Tuning a nanobody interface against a thermonuclease family protein

A binder for this site on a thermonuclease family protein from Gammaproteobacteria has to reconcile different kinds of chemistry. Hydrophobic side chains on helices sit among charged residues, and beside them runs a strand that offers glutamines and backbone hydrogen bonds. The problem is to cover the nonpolar surface while leaving the polar groups with suitable partners.

The target sequence is: MPVFSVTSIIDGDTFAVSPEWKWNGETGTRVRPAGYNAPDLHTAKEQKVKDALSKLINGQQVELRAAYKVDRGRLVCDVFVGSRNLAEFFPEY

The starting nanobody is: EVQLVESGGGLVQPGRSLTLSCAASGFTFSDYLMGWYRQAPGKQRELVAAIIREAINYADSVKGRFTISRDNAKNSIYLQMNSLRPEDTALYYCAALINIGTILKEYWGQGTQVTVSS

Modelled complex:
Amino acid sequence: MPVFSVTSIIDGDTFAVSPEWKWNGETGTRVRPAGYNAPDLHTAKEQKVKDALSKLINGQQVELRAAYKVDRGRLVCDVFVGSRNLAEFFPEY
Amino acid sequence: EVQLVESGGGLVQPGRSLTLSCAASGFTFSDYLMGWYRQAPGKQRELVAAIIREAINYADSVKGRFTISRDNAKNSIYLQMNSLRPEDTALYYCAALINIGTILKEYWGQGTQVTVSS
């Protein structure tokens, strides 16, 4: 299982990693975790989710598992922190 | 050394309430993910509630009945459990995900038993 370092948090459901991920002939740095949705951009609720995501994973190692697709340059996949799926900690909106 | 100590479990009748407490030591409390998990006999451990900063998530089965809260001055989290049902019977665990360098480590308490029965 490849392990990636989170280099930045872009918004409540998108973050950047290093090194680049590679999947089905595509490459990139952005990841969209499957299994939860962030609130609408530019809302107080979105900022809270973004802050929580940053505190949990920014600068940390994550595993990218079970990739599903590439959507607008983002790898949509299961993201694990330790033994837990990241999505379990965030509500759907 | 990181320690999590749960308390407040017990035997209660259906429809009653309990408050669980988790006292944490060995880390700066306010920035890390904390949560409650439960495991009934023969079942997998499941998330009940999680809190990180101002973001809170609940399992669907407890929404509207359970409330997680945090008291940073006491380095503790709580689970207020209202309208308890027999299916809430389980061993309840406090958990934390704590940054150590670039690695997130999971810490677990020993658990506190909640039994909901006539």
């Amino acid at each position: 299982m490849p392990v990636f370092s989170v280099t930045s948090i872009i918004d409540g459901d998108t973050f950047a990693v290093s090194p680049e991920w590679k999947w089905n002939g595509e490459t990139g740095t952005r990841v969209r975790p499957a299994g939860y949705n962030a609130p609408d951009l530019h809302t107080a609720k979105e900022q809270k989710v973004k802050d929580a995501l940053s505190k949990l994973i920014n600068g940390q190692q994550v595993e990218l598992r079970a990739a599903y697709k590439v959507d607008r340059g983002r790898l949509v996949c299961d993201v694990f922190v330790g033994s837990r799926n990241l999505a379990e900690f965030f509500p759907e909106y | 050394e990181v320690q999590l100590v749960e308390s407040g479990g017990g035997l209660v009748q259906p429809g009653r309430s309990l408050t669980l407490s988790c006292a944490a030591s060995g880390f700066t409390f306010s920035d890390y993910l904390m949560g409650w998990y439960r495991q009934a006999p023969g079942k997998q451990r499941e998330l009940v509630a999680a809190i990180i900063r101002e973001a809170i998530n609940y399992a669907d089965s407890v929404k509207g009945r359970f409330t997680i809260s945090r008291d940073n001055a006491k380095n503790s989290i709580y689970l207020q459990m209202n309208s308890l049902r027999p299916e809430d019977t389980a061993l309840y665990y406090c958990a934390a995900l704590i940054n150590i360098g670039t690695i997130l480590k999971e810490y677990w308490g020993q658990g506190t038993q909640v039994t909901v029965s006539s």

Residues are numbered sequentially along each chain, without an antibody numbering scheme. All structures and outcomes here are computed predictions, and none has been checked in the laboratory.

At the start, the binder's CDR1 and CDR2 loops meet the target helices around K55, L56 and F89. CDR3 follows the target strand at Q60 and Q61 and reaches S83 and R84, while framework residues touch target R84 and E88. Each step makes one or more substitutions in the baseline, the best design so far, and is judged against it.

Step 1 makes A55V in CDR2, where the alanine only grazes target A52. Computed binding goes up sharply, and the variant becomes the baseline. The valine nestles against target V49, A52, F90 and P91, and binder R53 gains contact with target D51. The branched side chain probably fills a hydrophobic hollow that alanine leaves mostly empty.

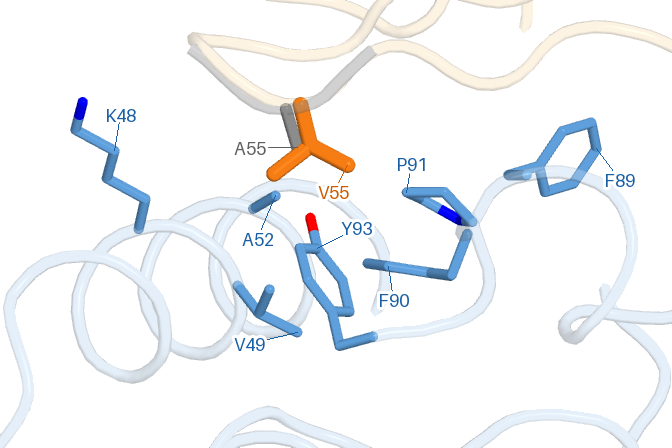
A55V near target V49, A52, F90 and P91, with the old side chain in gray, the new one in orange and target residues in blue. Each close-up shows one of several predicted models, with close polar atoms joined by dashes; the text counts only contacts that most of the models share.

Step 2 tries L33Y in CDR1, replacing a leucine that rests on target L56 and F89. The variant ranks worse and is set aside. Tyrosine keeps F89 but loses L56, and binder A50 loses its own contact with target F89. The larger ring may fit poorly and disturb its neighbors.

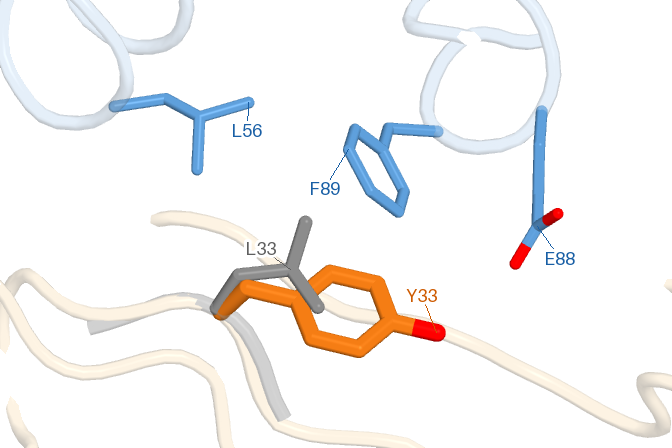
L33Y beside target L56, E88 and F89.

Step 3 combines Y32W, A50F and L104N, one in each CDR. Binder Y32 touches target K55, A50 touches target F89, and L104 lies against target L56, Q60 and V81. Predicted binding is greatly reduced, so the baseline stays. No reliable pose emerges to explain why. Crowding by the larger rings is plausible, as is the cost of putting an amide against nonpolar surface.

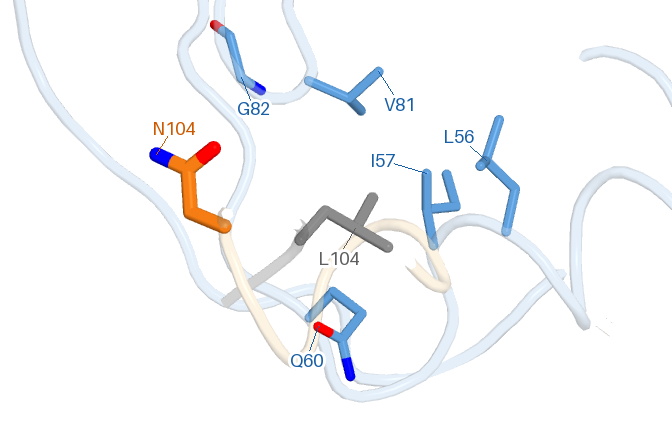
L104N, overlaid on the baseline pose, with target L56, Q60 and V81.

Step 4 brings E54D and N57L to CDR2 and N99D to CDR3. Binder E54 touches target K48, and N99 touches target Q60. Binder N57 hydrogen-bonds to the target's E88 backbone and lies against its F89, F90 and P91. This variant ranks far worse and is dropped. Its bound position is uncertain. Leucine cannot make asparagine's side-chain hydrogen bond, which may matter, but the substitutions cannot be separated.

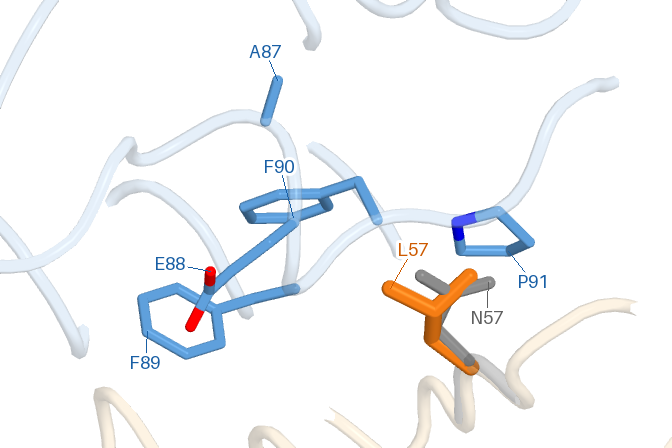
N57L, overlaid on the baseline pose, with target E88, F89, F90 and P91.

Step 5 changes CDR3 with T102N, I103H and L104V. The backbone of binder T102 pairs with that of target Q61, the backbones of I103 and L104 bond to target Q60, and L104 also contacts target L56 and V81. Predicted binding is improved, and all three are carried forward.

N102 keeps the backbone pairing and adds packing against target Q61, while H103 adds a hydrogen bond to that glutamine. V104 still touches target Q60 and V81 but gives up L56 and the backbone bond. Elsewhere, binder R53 gains a salt bridge to target D51, and binder L33 loses target L56. Closer polar pairing along the strand may explain the gain.

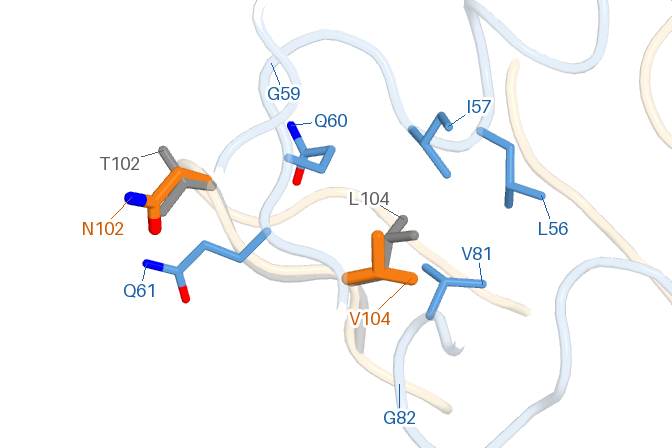
L104V and T102N with target L56, Q60, Q61 and V81.

Step 6 tests R53L in CDR2, where the arginine lies against target D51, A52 and K55 and forms the salt bridge to D51. Predicted binding is essentially unchanged, and the baseline keeps arginine. Leucine still contacts target D51 and K55, and binder L33 and L97 both pick up target L56. The salt bridge is perhaps worth little, or the new packing offsets its loss.

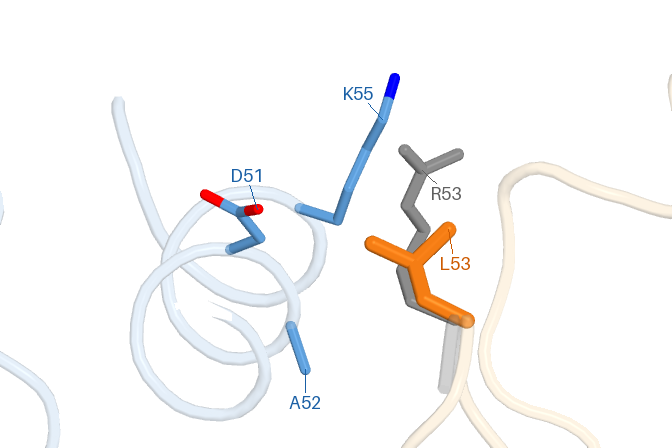
R53L next to target D51, A52 and K55.

Step 7 introduces L97W, N102H and E106Y in CDR3. Binder L97 touches target F89, N102 pairs with target Q61, and E106 hydrogen-bonds to target S83 while lying against R84. Computed binding goes down steeply, and the set is discarded. The complex is too uncertain to read contacts from, though the bulky rings at 97 and 106 could obstruct the fit.

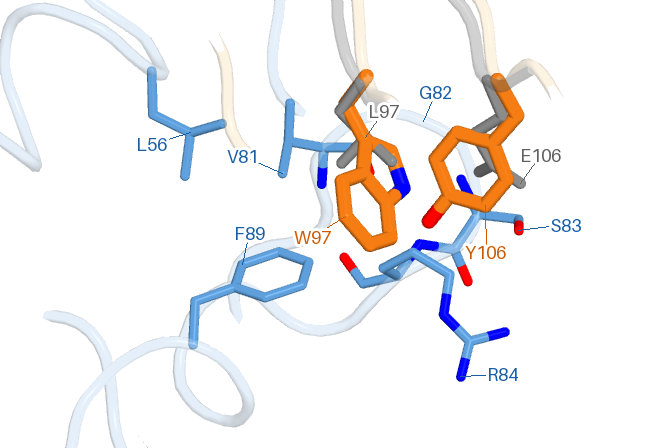
E106Y and L97W, overlaid on the baseline pose, with target S83, R84 and F89.

Step 8 places A50Q, E54R and N57E in CDR2. Binder A50 now only brushes target F89, E54 touches target K48, and N57 bonds to the target's E88 backbone. The combination is predicted to diminish binding greatly and is not kept. With no dependable pose, charge repulsion is only a guess: arginine would sit near target K48, and glutamate near target E88.

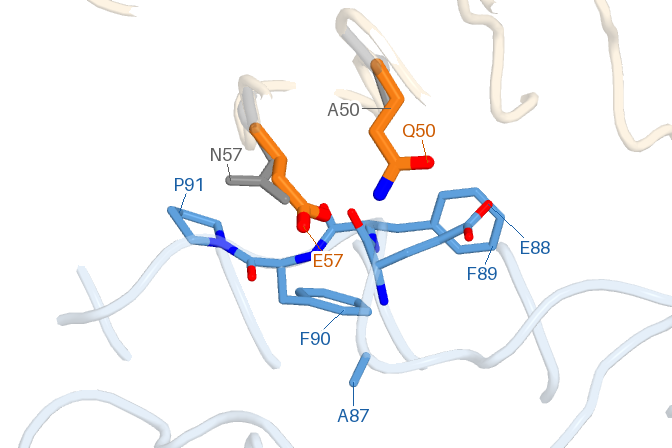
N57E and A50Q, overlaid on the baseline pose, with target E88, F89 and P91.

Step 9 makes V55F, V104I and E106D. Binder V55 sits among target V49, A52, F90 and P91, V104 touches target Q60 and V81, and E106 engages target S83 and R84. The result ranks far worse, leaving the baseline in place.

Phenylalanine reaches target K48 and Y93 but loses F90. Isoleucine adds target I57 and a backbone bond to Q60, and aspartate keeps the hydrogen bonds to target S83 but loses the packing there and on R84. Binder I52 and R53 lose target K55, and the salt bridge to target D51 breaks. The ring may be levering CDR2 off the helix, so that the added contacts do not amount to a better fit.

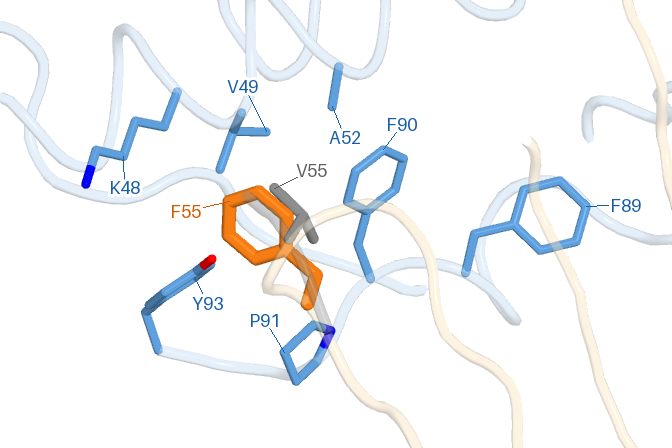
V55F among target K48, V49, A52, F90, P91 and Y93.

Step 10 joins L33W with I52K and R53N. Binder L33 touches target F89, I52 in CDR2 covers target A52, K55 and L56, and R53 pairs with target D51. Predicted binding is strongly reduced, and none is retained. Tryptophan spreads over target A52, L56, F89 and F90 and bonds to the A52 backbone. However, K52 loses target L56, N53 has no stable contact, and binder V55 and N57 lose target P91 and F89, respectively. Bulk at 33 and a positive charge beside target K55 are both possible causes.

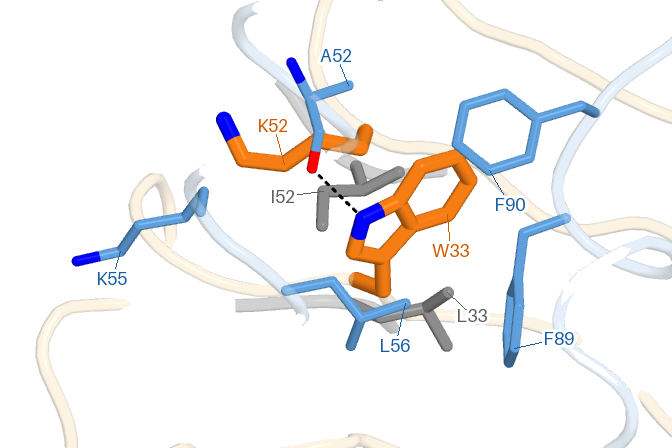
L33W and I52K with target A52, K55, L56 and F89.

Step 11 restores threonine with N102T, where asparagine both pairs with the backbone of target Q61 and leans on that residue. The variant ranks about the same, so N102 stays. The backbone bond survives while the packing disappears, suggesting that the gain in step 5 owes more to positions 103 and 104.

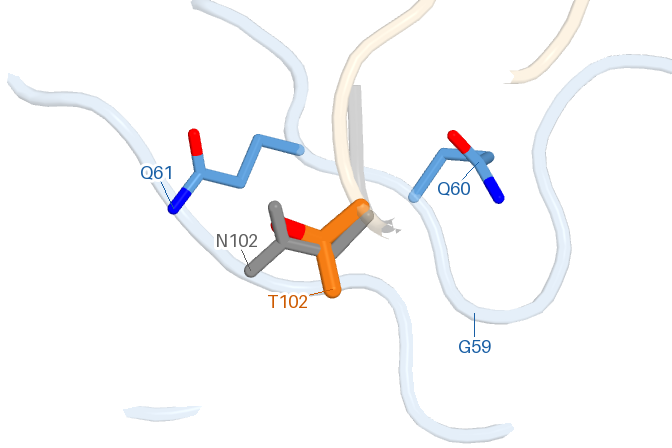
N102T alongside target G59, Q60 and Q61.

Step 12 combines F29V, R53L and H103R. Binder F29 in CDR1 has no lasting target contact, R53 meets target D51, A52 and K55, and H103 bonds to target Q60 and Q61. Together they are predicted to boost binding, and this becomes the baseline. V29 also makes no steady contact, L53 touches target D51 and K55, and R103 keeps only the backbone bond to target Q60. Binder L33 regains target L56. R53L alone is neutral, so the other substitutions or the combination presumably matter, but the contacts do not show how.

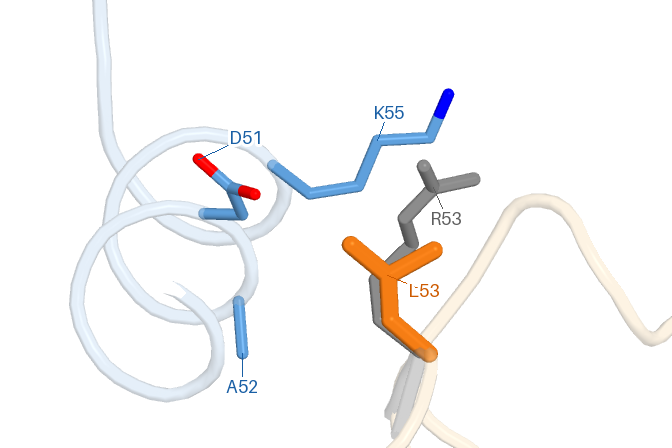
R53L with target D51, A52 and K55.

Step 13 tries L97V, N102Y and R103N. Binder L97 now touches target L56 and F89, while N102 and R103 make backbone bonds to target Q61 and Q60. Computed binding goes down, and the baseline holds. All three new residues merely skim the target, and binder V104 loses target Q60, although N99 gains a bond to the target's L56 backbone. Lost hydrophobic cover and looser strand pairing may both contribute.

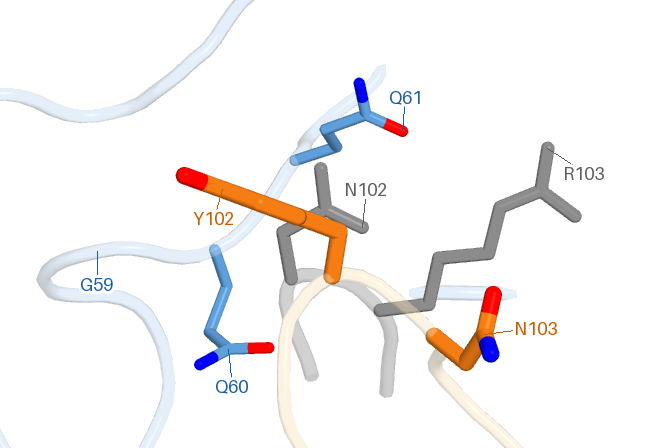
N102Y and R103N beside target G59, Q60 and Q61.

Step 14 isolates E54D, shortening a glutamate that in this baseline touches target K48 and forms a salt bridge with it. Predicted binding is about level, and E54 remains. Aspartate keeps the contact without the bridge, which therefore seems dispensable. This also points toward N57L or N99D as the source of the loss in step 4.

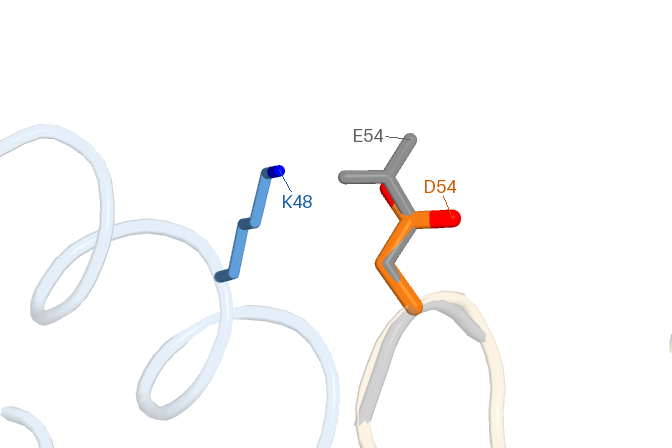
E54D near target K48.

Step 15 makes L97F, N99V and N102T. Binder L97 covers target L56 and F89, N99 touches target Q60 and bonds to the target's K55 backbone, and N102 pairs with target Q61. The variant ranks worse and is left behind. Phenylalanine trades target L56 for R84, which binder E106 stops packing against. Valine loses the hydrogen bond, while threonine keeps the backbone pairing. Since N102T alone is neutral, positions 97 and 99 are the likelier causes.

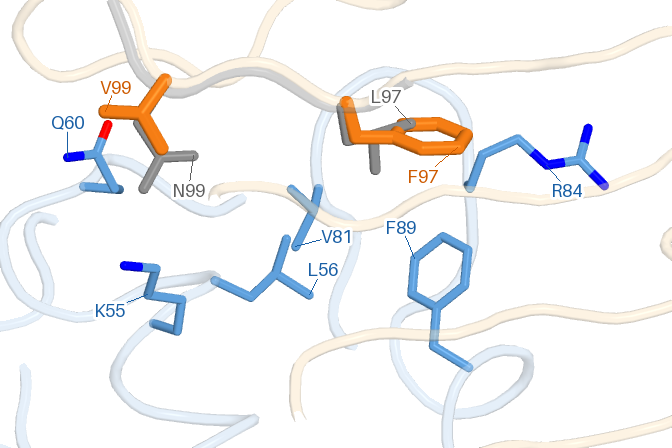
L97F and N99V with target K55, L56, Q60, R84 and F89.

Step 16 applies N99H, N102L and R103T to residues that hydrogen-bond to target K55, Q61 and Q60, respectively. Computed binding hardly moves, and the baseline is kept. Histidine bonds to the target's L56 backbone and touches L56 and Q60, and leucine preserves the contacts with target Q61. Threonine makes only glancing contact, and binder G101 and V104 lose their hold on target Q60. Gains at 99 may balance these losses.

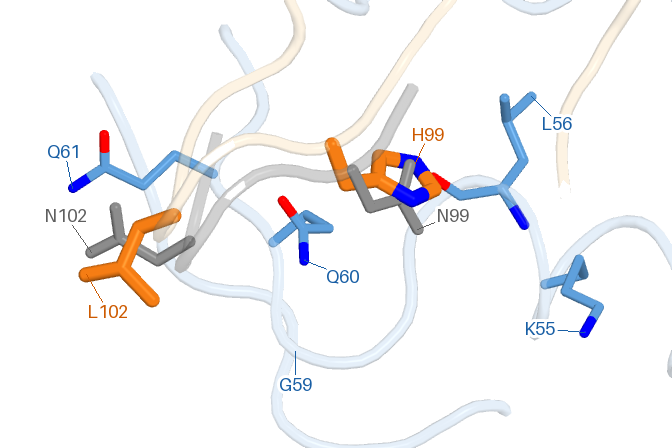
N99H and N102L with target K55, L56, Q60 and Q61.

Step 17 introduces L33G, L97Y and V104L. Both original leucines rest on target L56 and F89, and the valine on target Q60 and V81. Predicted binding is reduced, so none is adopted. Glycine has no stable contact, tyrosine shifts from target L56 to R84, and L104 exchanges target Q60 for L56. Binder E106 also loses its packing on target S83. Thinner coverage of the hydrophobic center is a likely reason.

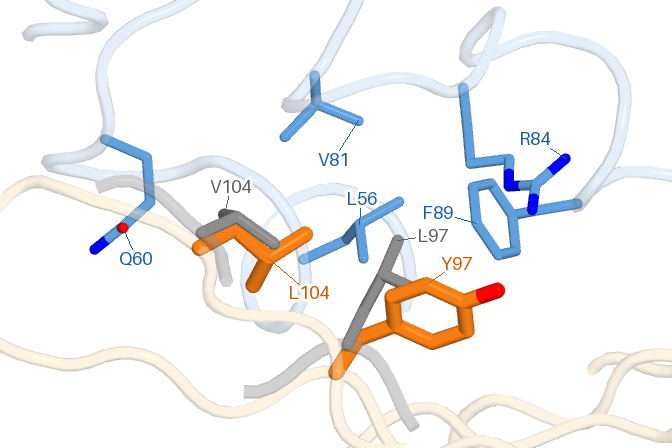
V104L and L97Y with target L56, V81, R84 and F89.

Step 18 tests I56L, N99L and N102Y. Binder I56 in CDR2 lightly brushes target P91, N99 bonds to the target's K55 backbone, and N102 pairs with target Q61. The set is predicted to diminish binding and is not carried forward. Contacts at binder positions 56 and 102 persist, but L99 lacks the hydrogen bond and binder V104 loses target Q60. As in step 15, a nonpolar residue at 99 may be the cost.

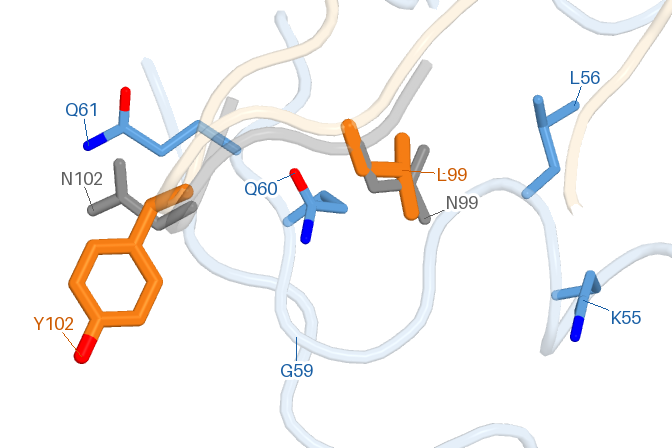
N102Y and N99L with target K55, Q60 and Q61.

The best design overall is the baseline from step 12, which ranks far better than the start and has a confidently predicted interface. It carries F29V, R53L, A55V, T102N, I103R and L104V.

Its sequence is: EVQLVESGGGLVQPGRSLTLSCAASGFTVSDYLMGWYRQAPGKQRELVAAIILEVINYADSVKGRFTISRDNAKNSIYLQMNSLRPEDTALYYCAALINIGNRVKEYWGQGTQVTVSS

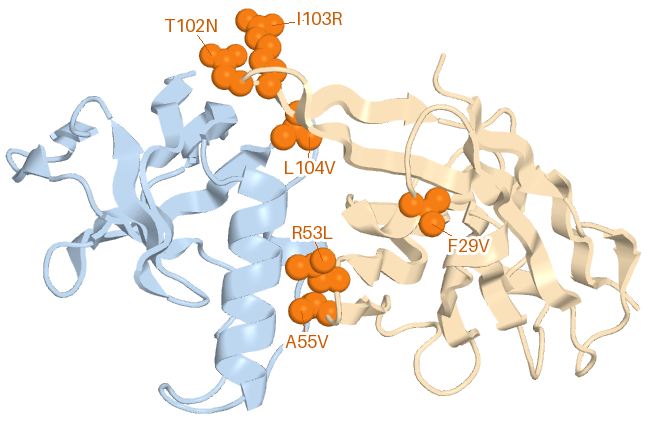
The whole final complex, with the target in pale blue, the binder in pale orange and side chains that differ from the start as orange spheres.

The predictions favor medium-sized aliphatic side chains over this target's hydrophobic surface. The clearest case is valine at binder position 55, against target V49, A52, F90 and P91. Binder L33 and L97 cover target L56 and F89, with I52 and V104 on either side. Tyrosine at 33 ranks worse on its own, and every variant with an aromatic ring at 50, 55 or 97 also falls behind, though always alongside other substitutions.

Around that center, the predictions favor hydrogen bonds, many of them to the target's backbone. That means asparagine at binder position 57, a donor such as asparagine or histidine at 99, glutamate at 106 beside target S83 and R84, and a CDR3 backbone that stays paired with the target strand at Q60 and Q61. These preferences are inferred from combined substitutions. Binder position 102 accepts several side chains, and the salt bridges from 53 and 54 appear optional. The changes to avoid are added bulk in the center, nonpolar replacements at 57 and 99, and new charges facing like charges on the target.